The target was a bacterial WbqC family protein.

Target sequence: MKIAVMQPYFFPYIGYWQLINIVDIFVIYDDVSFIKGGYINRNSLLNKSNAQLITLELFGASSNKKINDINLGDNRNKLLKTIKQNYSKAPFYNNILPLIEEIINNNEKKLHKFLAFSLIEVSKYLNIKTNFIYSSEIKNNKSLNAQDRLIEISKILNATEFINPIGGIELYDREVFSKNMINLSFLKTSKISYNQFNDNFVSNLSIIDVLMFNDKEQIKSILEMNKLI

Starting minibinder sequence: MSLLEEVEELLESMNQEELRRFFLRVVRAISDKSNINVSDDIFVARTDEEFLELMEEVLKFFDKKISPDENKDEREILRLVVKRYKKLNQ

Predicted starting complex, target first:
Amino acid sequence: MKIAVMQPYFFPYIGYWQLINIVDIFVIYDDVSFIKGGYINRNSLLNKSNAQLITLELFGASSNKKINDINLGDNRNKLLKTIKQNYSKAPFYNNILPLIEEIINNNEKKLHKFLAFSLIEVSKYLNIKTNFIYSSEIKNNKSLNAQDRLIEISKILNATEFINPIGGIELYDREVFSKNMINLSFLKTSKISYNQFNDNFVSNLSIIDVLMFNDKEQIKSILEMNKLI
Amino acid sequence: MSLLEEVEELLESMNQEELRRFFLRVVRAISDKSNINVSDDIFVARTDEEFLELMEEVLKFFDKKISPDENKDEREILRLVVKRYKKLNQ
Repeated sequence: MKIAVMQPYFFPYIGYWQLINIVDIFVIYDDVSFIKGGYINRNSLLNKSNAQLITLELFGASSNKKINDINLGDNRNKLLKTIKQNYSKAPFYNNILPLIEEIINNNEKKLHKFLAFSLIEVSKYLNIKTNFIYSSEIKNNKSLNAQDRLIEISKILNATEFINPIGGIELYDREVFSKNMINLSFLKTSKISYNQFNDNFVSNLSIIDVLMFNDKEQIKSILEMNKLI
Repeated sequence: MSLLEEVEELLESMNQEELRRFFLRVVRAISDKSNINVSDDIFVARTDEEFLELMEEVLKFFDKKISPDENKDEREILRLVVKRYKKLNQ
């Protein structure tokens, strides 16, 4: 049993989907504090030759609230217009737009549920079989420190492998996980490029960019371009 | 020489990648001592400017959640890392 535990992100970059694809259970970490400046409600799209940051507006968000206590603002129509404008000439635009519209026009008002819906729907499109659950629905000791809580969640789910993005390699101790009969690995995304509108490739954009410029078979190959360390 | 002066000398020898890793180690130390869960996924590799923004937001978050008397040295070390990282990005 392989698991990952991650805050939900707004149409995250390809490495996030590689992580979803490689685990059996993906735990949506919705009961931790919201921190501004991350990618929970922000990501970048291609705009001509450059990255353009887009933001999903939130109502009353603060670091005093958990992610699962945050409501969406009202800029979904503006976001959809921006996506259409930026990608209307992309090779897979007509195929992908209905998926994006279904997600953005979802009537959900809670941030964590909206983001979970988006992760599930894109995963279905990509034929990813991973099961999604919320951390808030797992009965666990929330007073534990960060690492010990992840170990407890792993034990409750009967996980033998815990996989984390490479960026967190300094936050967790392989030996502590190993003492609890859990193998800790870190996923490193390989260098990825594909055709966009222009010859200079703009990397680290939203999954929306990947979907607009690649068919399912290409994306299946891109999902495998990683290493476990 | 004080702890903070020693840290400041050490930081002068670090590049941006080393500063990012050191920042995360200190964040881990604070989180472990204060039982505050800061998810590691906020530190997934971004541009240096985006990482600096996140570093500043983490400091603001800790200042709100942690008593002024707790983790004083670690929080000051984080401020020194941010100061140095910002200087290297110029």

All structures and changes in binding described here were computed predictions, not laboratory measurements.

The first mutant, S31N with S39P, was predicted to strengthen binding and became the current lead. In binder helix 2, Ser31 had made no stable contact, whereas Asn31 grazed target Asn145 and Ala146. In the following loop, Ser39 had rested against target Tyr29 and Gln7, while Pro39 only brushed the latter. Binder Arg46 also gained a hydrogen bond to the backbone of target Asn204, although other hydrogen bonds were lost. Proline may have stiffened the approach to helix 3, but neither substitution was tested alone.

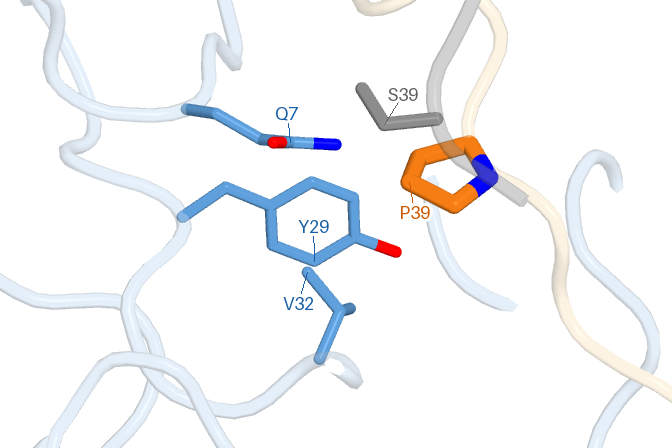
S39P is shown near target Gln7, Tyr29 and Val32, with the old side chain gray, the new one orange and target residues blue. Here and below, any dashes link polar atoms that lie close in one sampled model; the text follows the consensus of the predictions, so the two can differ.

R21S was predicted to be neutral, and the lead kept its arginine. Arg21, in binder helix 2, had leaned on target Glu170, which the shorter serine scarcely reached. Despite the complementary charges, that contact appeared dispensable.

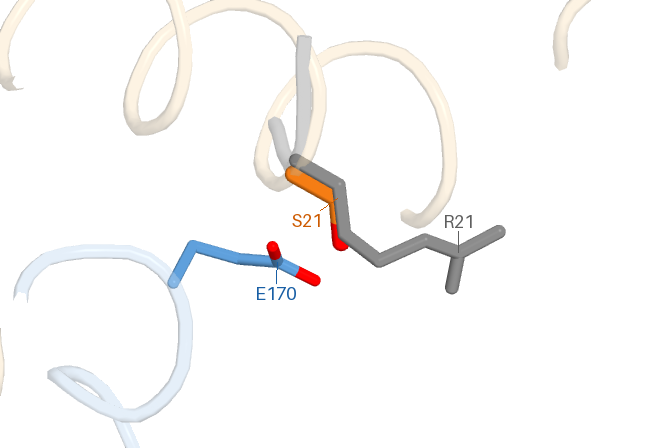
R21S is shown beside target Glu170.

Predicted affinity fell sharply with R21W, I42F and E57R. In the lead, binder Arg21 had contacted target Glu170, while Ile42 in helix 3 and Glu57 in helix 4 had met target Ile35 and Lys36, respectively. The mutant could not be placed reliably on the target, leaving no new contacts to interpret. Charge repulsion near Lys36 was one plausible cause, and crowding by the aromatic side chains was another.

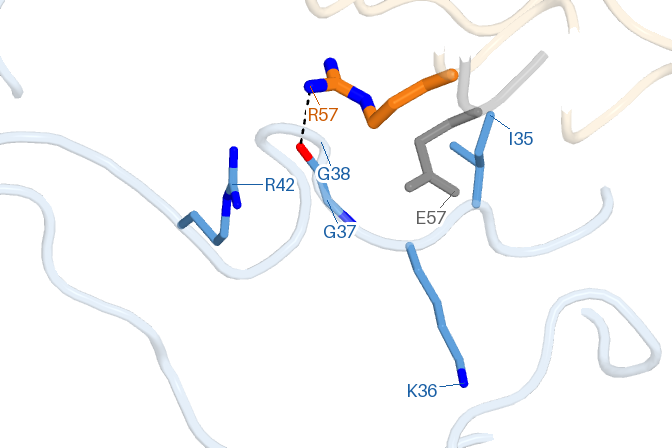
E57R is shown with target Ile35, Lys36, Gly37, Gly38 and Arg42.

Together, D40K, R46F and K65R were predicted to be strongly deleterious. In binder helix 3, Asp40 had hydrogen-bonded to target Tyr172, whereas the lysine bonded to target Asn164 and the Val5 backbone. In the next binder loop, Phe46 stayed against target Tyr13 and reached Gly15, but lost the arginine's contacts with target Tyr39 and Asn204. In helix 4, Arg65 gave up the lysine's hydrogen bond to the backbone of target Ser63. With polar interactions disturbed at each site, no single substitution could be blamed.

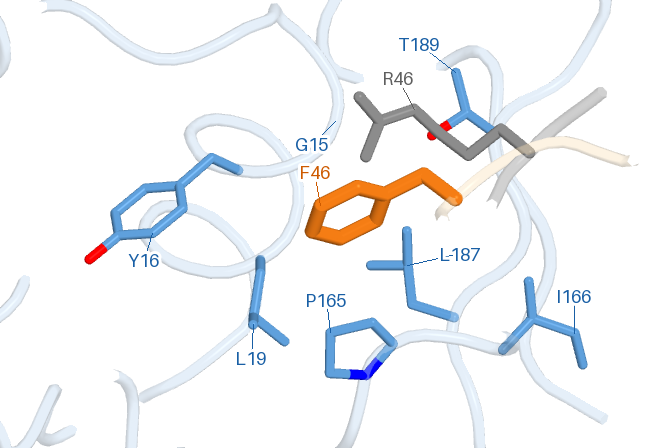
R46F is shown near target Gly15, Tyr16, Leu19 and Pro165, with the old binder overlaid on the new pose.

Pairing D32Y with K64R was predicted to weaken binding. Position 32 in binder helix 2 remained peripheral, with tyrosine skimming target Gln147 as well as Asn145. Position 64 in helix 4 hydrogen-bonded to target Ser63 as either lysine or arginine. Neighbouring binder Lys65 lost its bond to the Ser63 backbone, but the substituted residues' own contacts did not explain the decline.

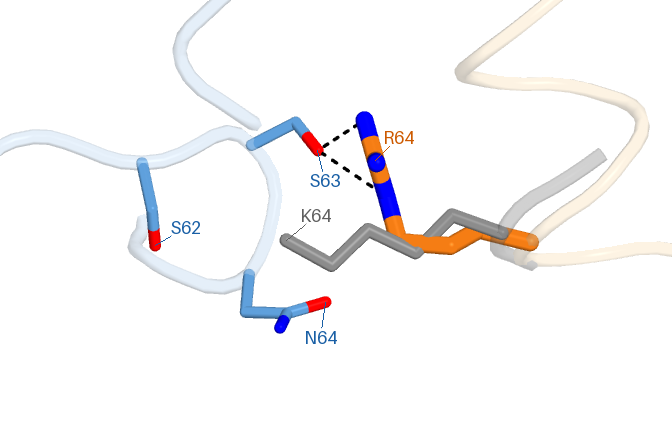
K64R is shown beside target Ser62, Ser63 and Asn64.

The mutant carrying E53I and E57G suffered a large fall in predicted affinity. In binder helix 4, Glu53 had lain against target Gly37 and formed a salt bridge with target Arg42, while Glu57 had met target Lys36. No trustworthy arrangement of the complex emerged without them. Removing acids opposite this basic patch probably cost electrostatic attraction, and glycine may also have loosened the helix.

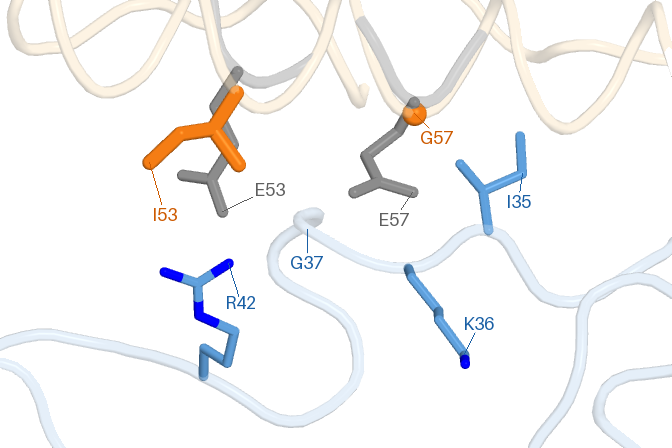
E53I and E57G are shown with target Ile35, Lys36, Gly37 and Arg42.

With E50W alone, predicted affinity rose, and the substitution joined S31N and S39P in the current lead. Glu50, in binder helix 4, had offered a hydrogen bond to target Tyr39. Tryptophan instead spread across target Gly38, Tyr39, Arg42, Asn43 and Leu53. Its broad, flat ring can cover exposed backbone as well as the nonpolar parts of side chains. That coverage apparently outweighed losing both the original hydrogen bond and the one from binder Arg46 to target Asn204.

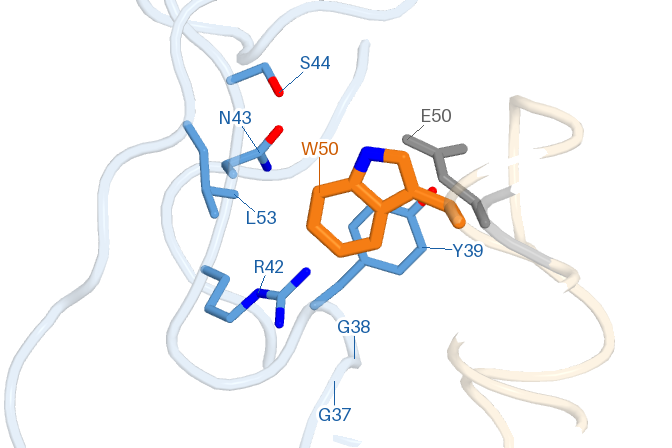
E50W is shown among target Gly38, Tyr39, Arg42, Asn43 and Leu53.

D41R combined with E53I was predicted to be severely damaging. Asp41, in binder helix 3, had hydrogen-bonded to target Gln7 and the Tyr39 backbone. The longer arginine reached a different set of target partners, bonding to Asn164, Tyr172 and the Val5 backbone while pressing against Leu150 and Phe162. Binder Ile53 still met target Gly37 but could not form the salt bridge with Arg42. Placing a charge among hydrophobic residues may have been costly, although E53I had also been present in an earlier steep decline.

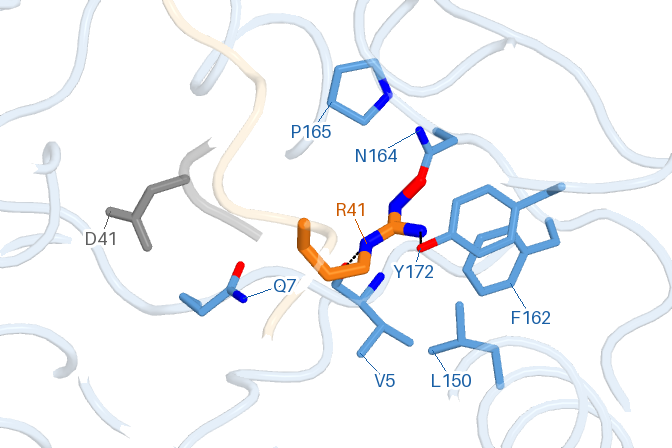
D41R is shown with target Val5, Gln7, Leu150, Phe162, Asn164 and Tyr172, with the old binder overlaid on the new pose.

P39W and F43N lowered predicted affinity. Binder Pro39 had sat against target Ile35, but tryptophan made only glancing contact with it and Gln7. In helix 3, binder Phe43 had covered target Met6, Asn164, Pro165, Gly167, Gly168 and Leu171, of which asparagine retained only Gly167. Binder Asp41 also traded its bonds to target Gln7 and Tyr39 for one to Tyr9, suggesting that the disturbance spread beyond the substituted sites.

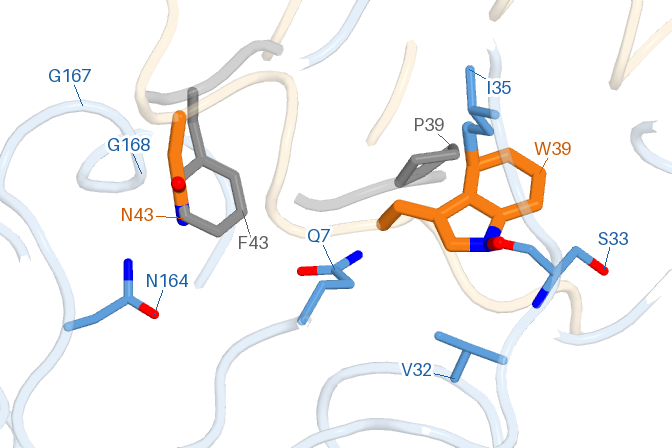
F43N and P39W are shown near target Gln7, Ile35, Asn164 and Gly167.

On its own, A45E was predicted to be deleterious. Ala45, in the binder loop after helix 3, had only brushed target Tyr39, and glutamate added merely a light touch on target Asn204. Meanwhile, binder Asp40 lost its packing against target Gln7, and binder Asp41 lost its hydrogen bond to Gln7 and contact with Ile35. The larger, charged residue may therefore have acted indirectly, by unsettling helix 3.

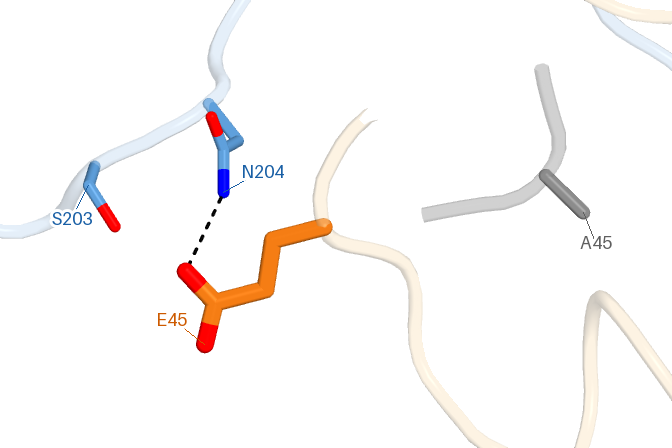
A45E is shown beside target Ser203 and Asn204, with the old binder overlaid on the new pose.

Tested alone, K64R was predicted to be tolerated, and the lead stayed unchanged. Both long, basic side chains hydrogen-bonded to target Ser63. This pointed to D32Y, or the combination, as the source of the earlier pair's decline, although the lead had since acquired Trp50.

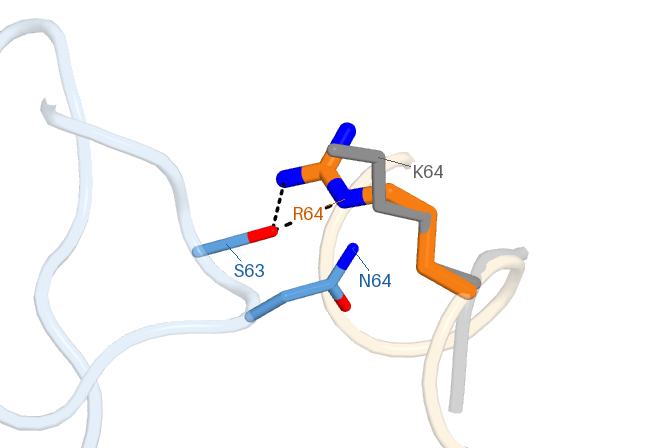
K64R is shown with target Ser63 and Asn64.

Combining I36L, A45E and K64R was predicted to weaken binding greatly. Binder loop residue Ile36 had lacked a consistent partner, and leucine only grazed target Ala146. Binder Glu45 hardly reached target Tyr39, while Arg64 preserved the bond to target Ser63. As with A45E alone, binder Asp41 lost its bond to target Gln7 and contact with Ile35. The contacts did not clearly explain why the fall was larger this time.

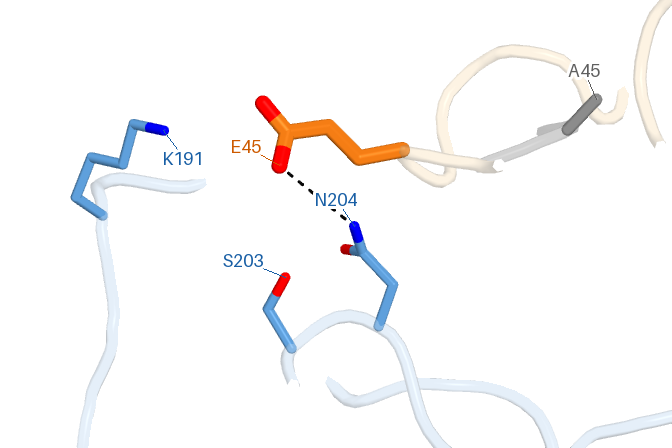
A45E is shown near target Lys191, Ser203 and Asn204, with the old binder overlaid on the new pose.

I42L, F43S and F61Y were jointly predicted to be beneficial, and all three entered the current lead. Binder Leu42 lightly touched target Gly167 and Leu171, whereas Ile42 had no persistent contact in the preceding lead. Binder Ser43 gave up most of the phenylalanine's packing but stayed against target Pro165, hydrogen-bonded to Asn164 and made a backbone-to-backbone bond with Gly167. In helix 4, Tyr61 extended the phenylalanine's contact with target Ser33 to Ile35 and Ser63. Serine's small size may have permitted bonds that Asn43 had not made, but its contribution could not be separated from those of Leu42 and Tyr61.

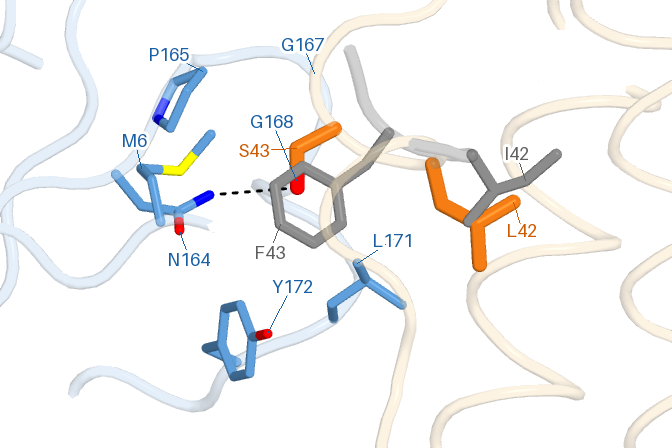
F43S and I42L are shown among target Asn164, Pro165, Gly167 and Leu171.

Predicted affinity dropped steeply with K64L. Binder Lys64 had hydrogen-bonded to target Ser63, which a leucine side chain cannot do. Since arginine had been tolerated, a polar group with enough reach seemed important here. The mutant's placement was too uncertain to confirm that explanation.

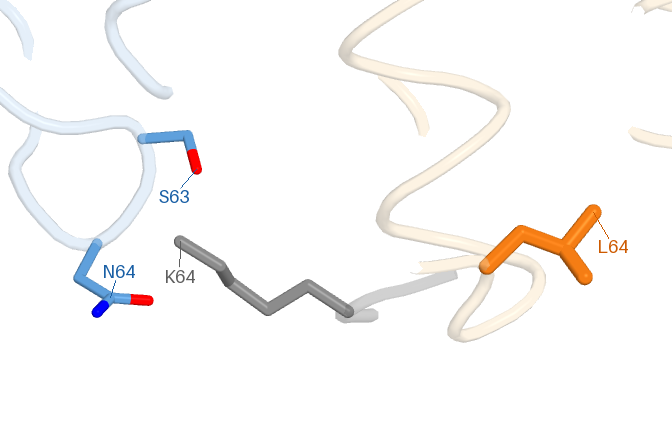
K64L is shown beside target Ser63 and Asn64, with the mutant overlaid on the earlier design's pose.

L54Q was predicted to be damaging. Leu54, in binder helix 4, had only skimmed target Lys36 and Gly37, and glutamine made similarly faint contacts from target Ile35 to Gly38. Elsewhere, binder Val38 and Val58 lost contact with target Ala146 and Ile35, respectively, and the binder's Asp40 backbone lost its bond to target Gln7. Leucine may have helped position the surrounding interface despite contributing little direct contact.

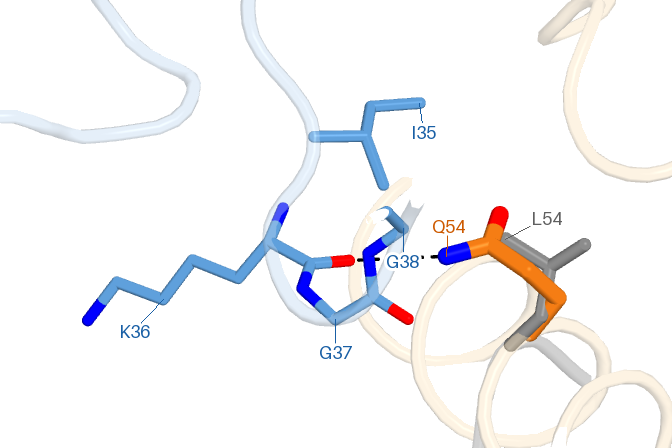
L54Q is shown alongside target Ile35, Lys36, Gly37 and Gly38.

For N37M, E57K and K64S together, predicted affinity fell. In the binder loop, Met37 extended the asparagine's contact with target Val32 to Ser33 and Ile35. However, binder Lys57 only brushed target Ile35, Lys36 and Gly37, where glutamate had rested against the first two, and binder Ser64 lost the hydrogen bond to target Ser63. The bond from binder Asp41 to target Gln7 also disappeared. The result fitted the earlier preferences at binder positions 57 and 64, without isolating either.

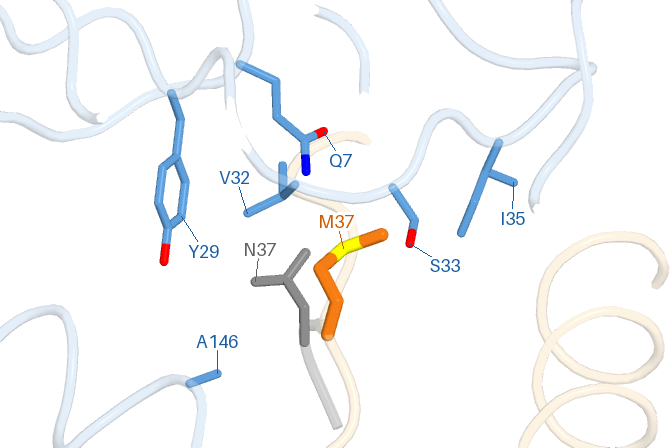
N37M is shown near target Val32, Ser33, Ile35 and Ala146.

The best design overall carried S31N, S39P, I42L, F43S, E50W and F61Y. It had a confidently modelled interface and was predicted to bind far better than the starting design.

Final sequence: MSLLEEVEELLESMNQEELRRFFLRVVRAINDKSNINVPDDLSVARTDEWFLELMEEVLKYFDKKISPDENKDEREILRLVVKRYKKLNQ

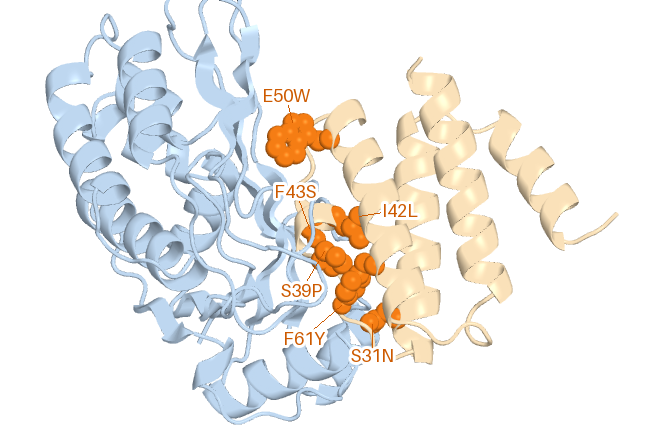
The whole final complex is shown with the target pale blue, the binder pale orange and side chains that differ from the start as orange spheres.

The predictions favored a binder with short, polar side chains in helix 3. Binder Asp40 and Asp41 engaged target Gln7, with Asp41 also bonding to target Tyr9 and Tyr39, and binder Ser43 bonded to target Asn164 and Gly167. Beside them, binder Val44 and Arg46 lay against target Tyr13. In helix 4, tryptophan at position 50 was the only gain traced to a single substitution. The preferred pattern there also included acids at 53 and 57 facing target Arg42 and Lys36, leucine at 54, tyrosine at 61, and lysine or arginine at 64 to reach target Ser63. Helix 2 covered target Glu170, Leu171 and Asp173, although binder position 21 accepted serine.

The clearest things to avoid were glutamate at binder position 45, glutamine at 54 and leucine at 64, each predicted to weaken binding by itself. Every mutant that replaced an acid at binder position 40, 41, 53 or 57 also lost predicted affinity, though always in combination with other substitutions. Keeping those acids was therefore the choice the predictions supported, with their individual importance unresolved.